# Replacing residues in a nanobody against a Roadblock/LAMTOR2 domain protein

Target sequence: MEYERTNILDRIFSMSSAVRYAAIYRNGELTSRQRDNVGGASSSESDKYEELFVNPALLTLIRQRGNLDCGGAHSLVVRYGNFYQLVVDLPGGHVSVCFELGSNPLDYADAVRAIFDED

Starting nanobody sequence: QVQLVESGGGSVQAGGSLRLSCAASGQTFEIVTAGWFRQAPGKEREGVAALDPDRGSTYYADSVKGRFTVSLDNAKNTVYLQMNSLKPEDTALYYCAAIVLLLRGGGILGIEDYWGQGTQVTVSA

The target is a Roadblock/LAMTOR2 domain-containing protein, or possibly one domain of it. The site centers on a largely hydrophobic helical surface that includes target Y49, L52, F53, A57 and L61. It extends onto strands and loops around target Y25, D89 and G93. The starting nanobody covers this area with all three binding loops, CDR1 to CDR3, and part of its framework.

All structures and binding changes here are computed rather than measured, and each ranking reflects how favorable a variant's predicted interface looks. Each trial alters the parent sequence, meaning the best design so far, and is compared with it. Numbering is sequential along each chain, with no antibody scheme, and residues belong to the binder unless marked as the target's.

## Trial 1: Y59->R/I99->F

This pair ranks far lower and is dropped. In the parent sequence, Y59 in CDR2 lies against target Y25, L30 and L52 and hydrogen-bonds to target K48, while I99 in CDR3 covers target F53, V54 and A57. The variant has no reliable predicted placement, so its contacts cannot be read. Arginine may sit poorly beside the target's positive K48, but either replacement could be responsible.

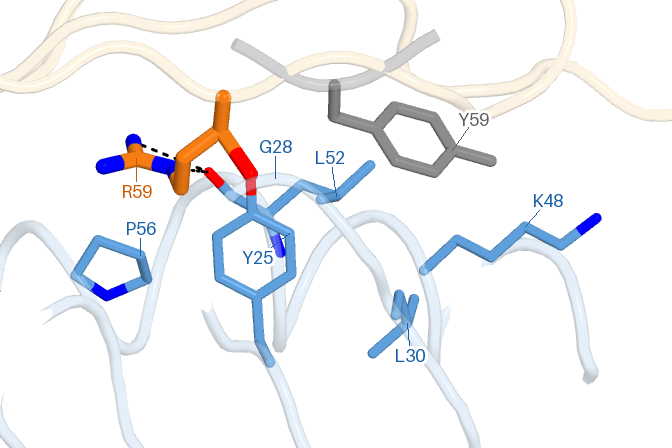
Y59->R near target Y25, L30, K48 and L52, with the old side chain in gray, the new one in orange and target residues in blue. Throughout, dashed lines are the polar contacts of just the one model drawn; only those that persist from model to model count as bonds in the text.

## Trial 2: Y59->V

Valine ranks far lower, and the starting design remains the parent sequence. Again the binder's position is uncertain. Valine is hydrophobic but short and has no hydroxyl, which suggests that position 59 needs something of tyrosine's reach to span target Y25, L30 and L52.

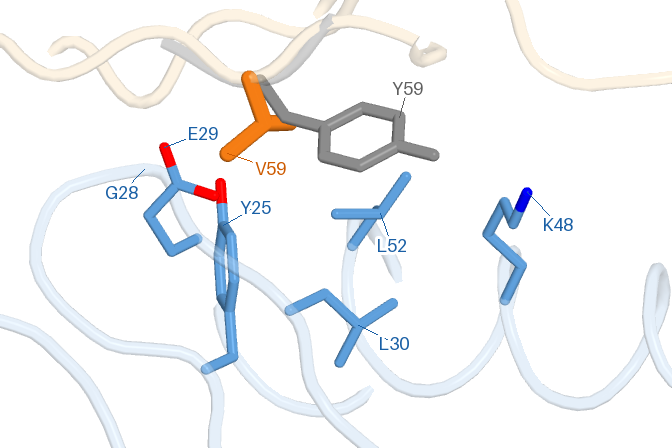
Y59->V, with the variant laid onto the earlier design's pose, near target Y25, L30, K48 and L52.

## Trial 3: L101->T

The ranking is essentially unchanged, so leucine stays. L101 in CDR3 only grazes target Q64, and threonine finds no consistent partner. Elsewhere, T33 gains a hydrogen bond to the backbone of target F53 and D54 meets target T60, with no evident benefit. Position 101 appears peripheral in this design.

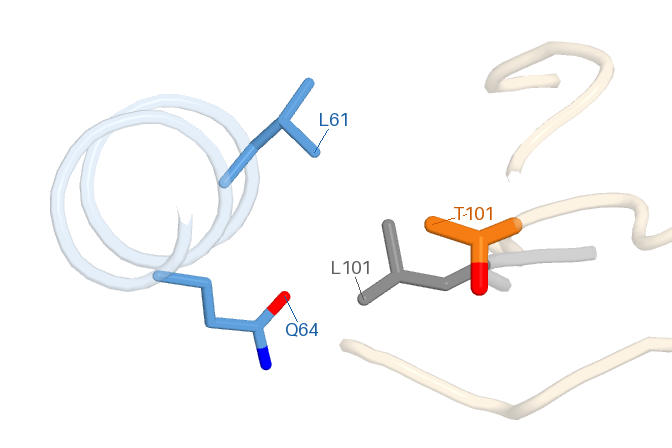
L101->T beside target L61 and Q64.

## Trial 4: A50->Y

This variant ranks far higher and becomes the parent sequence. Position 50 in CDR2 touches target L52 and F53 both before and after. The likely difference is coverage, since an aromatic ring can bury much more of these hydrophobic side chains than a methyl group can.

The surrounding interface also adjusts. E30 gains a hydrogen bond to target Q64, and T33 bonds to the backbone of target F53 and touches target A57. Meanwhile F37 loses contact with target F53, Y59 loses its hydrogen bond to target K48, and K65 loses its salt bridge to target E29.

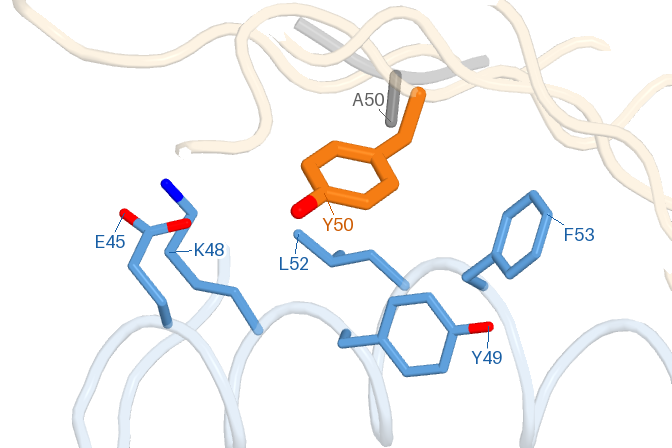
A50->Y among target K48, Y49, L52 and F53.

## Trial 5: Y50->V

With valine the design ranks far lower, so Y50 is kept. The ring that lay against target L52 and F53 is gone, and no dependable binding arrangement emerges. Size alone cannot explain this, because the smaller alanine supports a defined complex in the starting design. Valine's branching close to the backbone may fit poorly here.

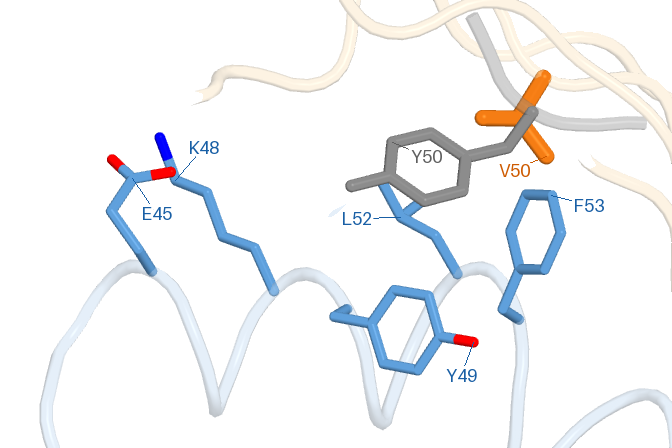
Y50->V among target K48, Y49, L52 and F53.

## Trial 6: R55->Y/I99->F

Together these replacements rank lower, and neither is kept. R55 in CDR2 forms a salt bridge with target D89 and hydrogen-bonds to the backbone of target L90 and G93, although it lies near the target's positive R63. Tyrosine keeps the bond to target G93, adds one to target R63 and rests against target Y25 and G92, but gives up target D89 and L90.

F99 retains target F53 and A57 and adds target V54, while E30 loses its bond to target Q64. The missing salt bridge is a plausible cost, though the two replacements cannot be judged separately.

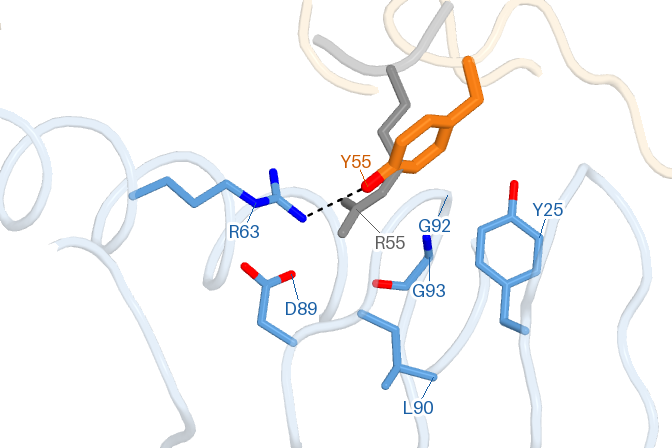
R55->Y near target Y25, R63, D89, L90 and G93.

## Trial 7: T58->D

Aspartate ranks far lower and is discarded. T58 in CDR2 only brushes target Y25 and G28, and D58 brushes just the latter, so the local contacts do not explain the drop. Farther away, the hydrogen bonds from E30 to target Q64 and from T33 to target F53 disappear. The new charge may act indirectly by shifting how the binder sits.

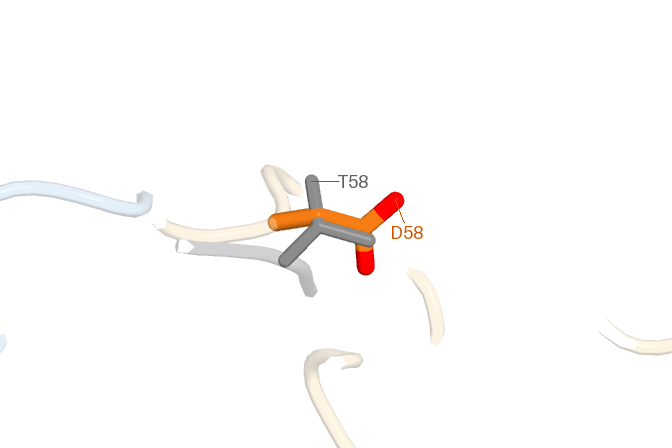
T58->D, with no target residue close enough to be drawn.

## Trial 8: S57->N

Asparagine ranks higher and joins the parent sequence. S57 in CDR2 hydrogen-bonds to target Y25. N57 instead nestles against target Y25, N27 and G28 and hydrogen-bonds to the backbone of target N27, G28 and G92. R55 also gains contact with target G92. An amide reaches farther than serine's hydroxyl and has separate donor and acceptor groups, which probably lets it bridge these two target loops.

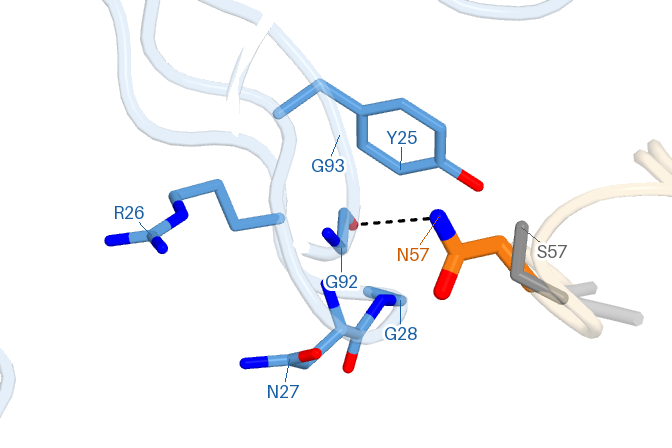
S57->N beside target Y25, N27, G28 and G92.

## Trial 9: I99->R

This replacement ranks far lower, and I99 stays. Isoleucine sits on target F53 and A57, whereas the arginine variant cannot be placed with confidence. A likely reason is the cost of burying a charge against a nonpolar stretch of helix.

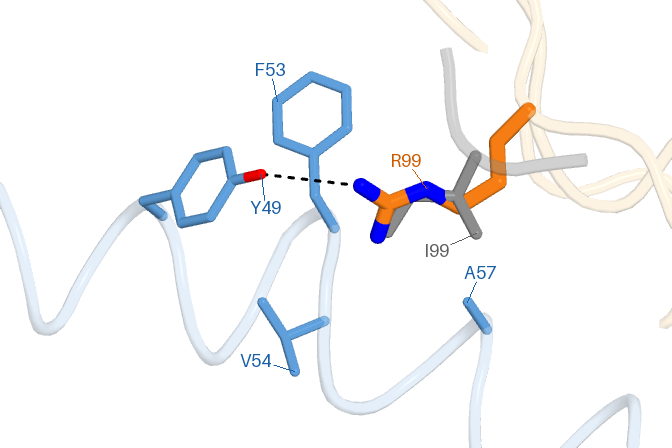
I99->R near target Y49, F53, V54 and A57.

## Trial 10: T33->D

The design ranks lower with aspartate, so threonine is retained. T33 in CDR1 does two jobs: it hydrogen-bonds to the backbone of target F53 and fits against target F53, P56 and A57. D33 keeps only the packing with target F53. A charged carboxylate cannot donate a hydrogen bond as the hydroxyl does, and it probably suits these nonpolar surroundings poorly.

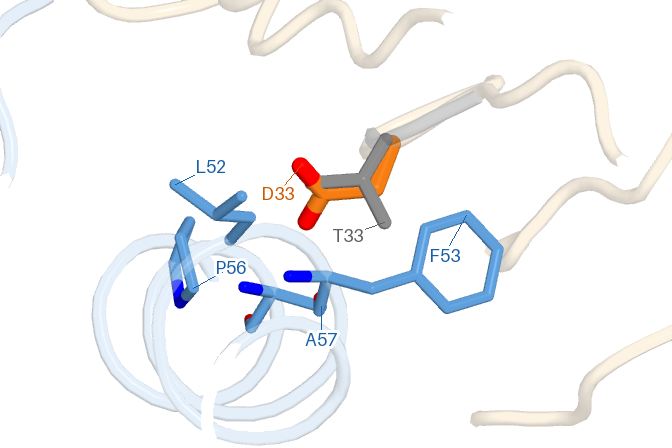
T33->D beside target L52, F53, P56 and A57.

## Trial 11: Y50->F

Phenylalanine ranks about level with tyrosine, and the parent sequence keeps Y50. Both rings lie against target L52 and F53. Elsewhere, the framework gains contacts with target E45 and K48, while CDR2 loses some packing on target G28 and G92. Since the hydroxyl appears dispensable, the benefit of Y50 most likely comes from its ring.

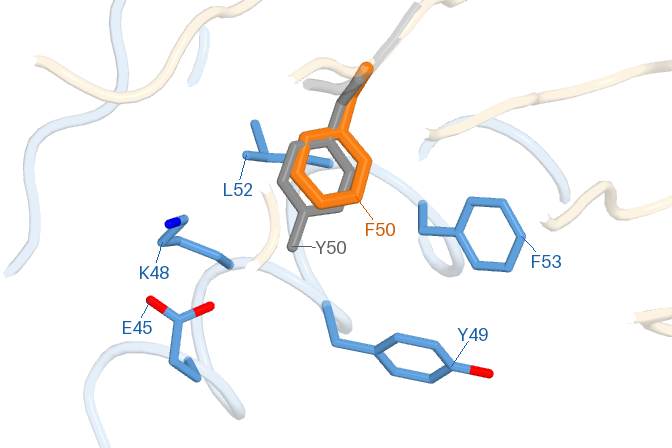
Y50->F among target E45, K48, L52 and F53.

## Trial 12: A98->F

The ranking hardly moves, and the replacement is not carried forward. Alanine and phenylalanine at this CDR3 position both make only glancing contact with target F53. Added bulk seems to offer little when it does not engage the target.

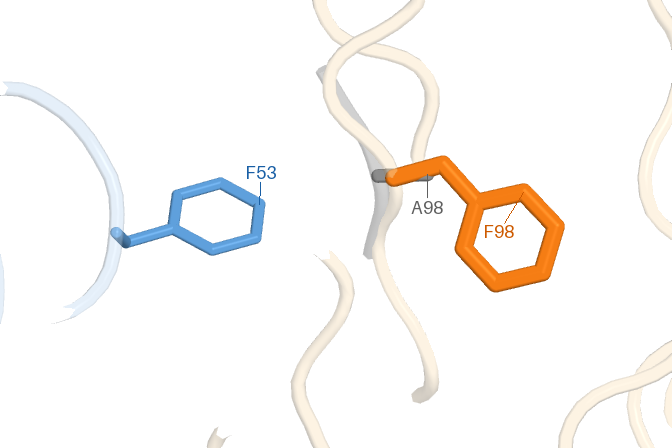
A98->F near target F53.

## Trial 13: V32->A/D113->E

This pair ranks higher, and both replacements enter the parent sequence. In CDR1, A32 touches target A57 and T60 just as valine does. In CDR3, D113 is by now only marginally in contact with target Y49, its hydrogen-bond partner in the starting design. Glutamate, one carbon longer, restores that bond and also lies against target F53.

D54 and R55 additionally gain packing on target T60 and R63, respectively. The longer reach of E113 is an appealing explanation, but neither replacement is tested alone, so the credit belongs to the pair.

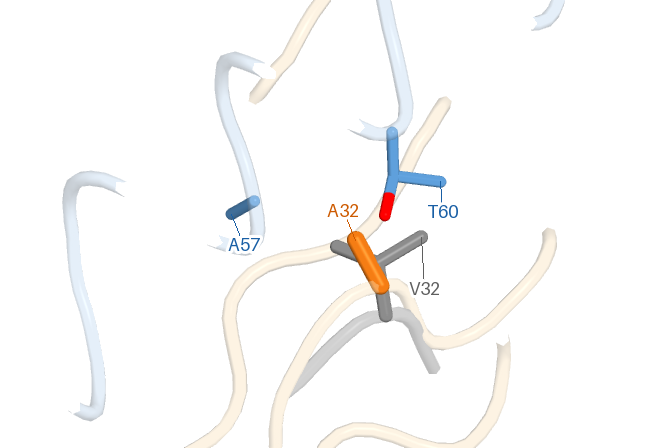
V32->A beside target A57 and T60.

## Trial 14: A32->I/I99->F

The combination ranks lower and is set aside. I32 still meets target A57 and T60, and F99 still meets target F53, V54 and A57, so the contacts offer no explanation. Two enlarged side chains may crowd the same helix. Every variant containing F99 has ranked below its parent sequence, but each carries a second replacement, leaving phenylalanine's own effect unresolved.

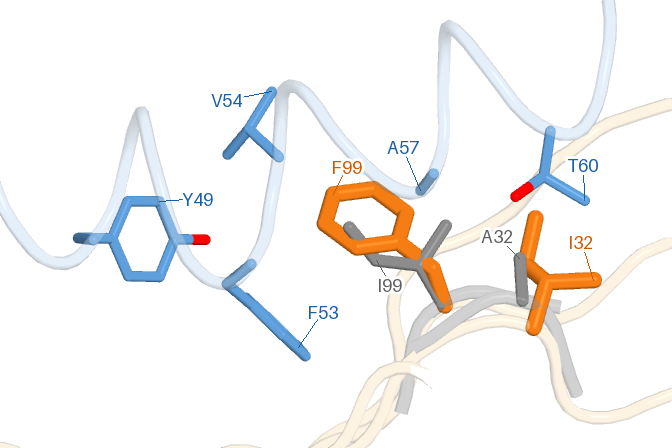
A32->I/I99->F near target F53, V54, A57 and T60.

## Trial 15: Y50->R/D54->L

These replacements rank far lower, leaving the parent sequence as it is. They remove the ring on target L52 and F53, along with the CDR2 carboxylate that pairs with target R63. The prediction settles on no trustworthy complex. Placing a charge at a hydrophobic patch and removing a salt bridge could each be costly.

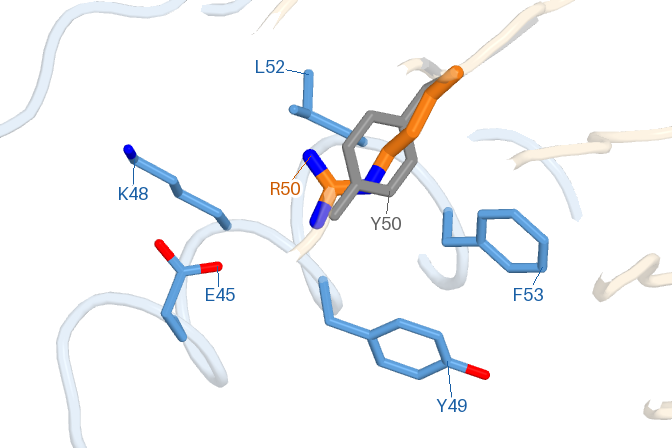
Y50->R among target K48, Y49, L52 and F53.

## Trial 16: T33->I

Isoleucine ranks lower, so T33 remains. I33 preserves the packing on target F53, P56 and A57 but cannot make the hydrogen bond to the target backbone. Among other shifts, N57 loses its bond to target N27. Aspartate and isoleucine both forfeit threonine's hydrogen bond and both fall short, which points to the hydroxyl as important.

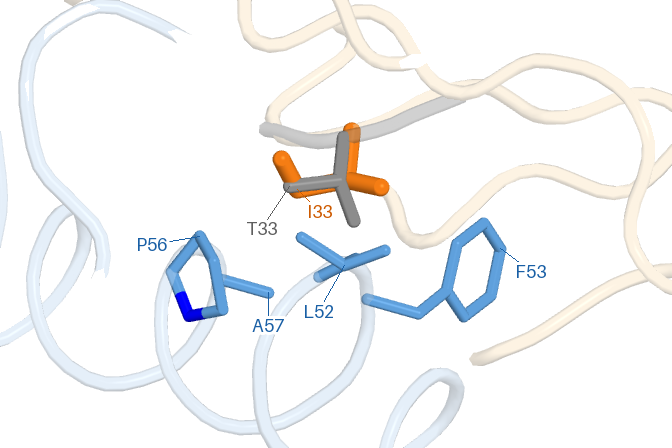
T33->I beside target L52, F53, P56 and A57.

## Trial 17: Y59->D

This variant ranks lower and is not adopted. Y59 stretches across target Y25, L30, K48 and L52, while D59 reaches only target L52. No salt bridge with target K48 appears, despite the opposite charges. As with valine, the loss of a broad side chain is the likely cost.

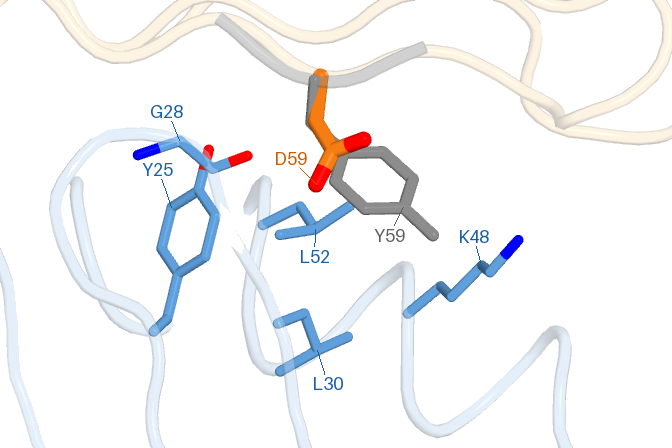
Y59->D near target Y25, L30, K48 and L52.

## The final design

The best design is the one from trial 13, carrying V32->A/A50->Y/S57->N/D113->E. It ranks far higher than the start, and its interface is predicted with confidence.

Final nanobody sequence: QVQLVESGGGSVQAGGSLRLSCAASGQTFEIATAGWFRQAPGKEREGVAYLDPDRGNTYYADSVKGRFTVSLDNAKNTVYLQMNSLKPEDTALYYCAAIVLLLRGGGILGIEEYWGQGTQVTVSA

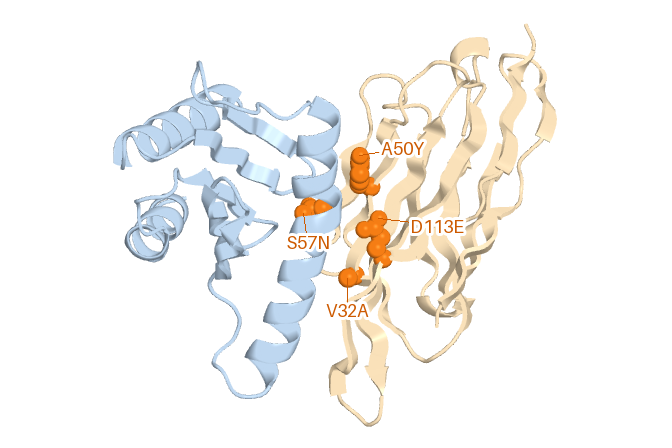
The whole final complex, with the target in pale blue, the binder in pale orange and the side chains that differ from the start as orange spheres.

## What this target wants from a binder

The predictions favor hydrophobic cover over target L52, F53 and A57. That means an aromatic ring at binder position 50, either tyrosine or phenylalanine, and isoleucine at 99. Tyrosine at 59 extends the cover toward target Y25 and L30, and threonine at 33 combines compact packing with a hydrogen bond to the helix backbone.

Around this core, they favor polar side chains long enough to reach their partners, most clearly asparagine at 57 against the target's loop backbones. Alanine at 32 and glutamate at 113 are favored as a pair. The best design also retains the salt bridges from D54 to target R63 and from R55 to target D89, although neither is tested in isolation.

The predictions disfavor valine at 50, short side chains at 59, arginine at 99, loss of the hydroxyl at 33, and aspartate at 58 despite its slight contact. Enlarging 32 and 99 together is also unfavorable. The replacements tried at 98 and 101 make little difference to predicted binding.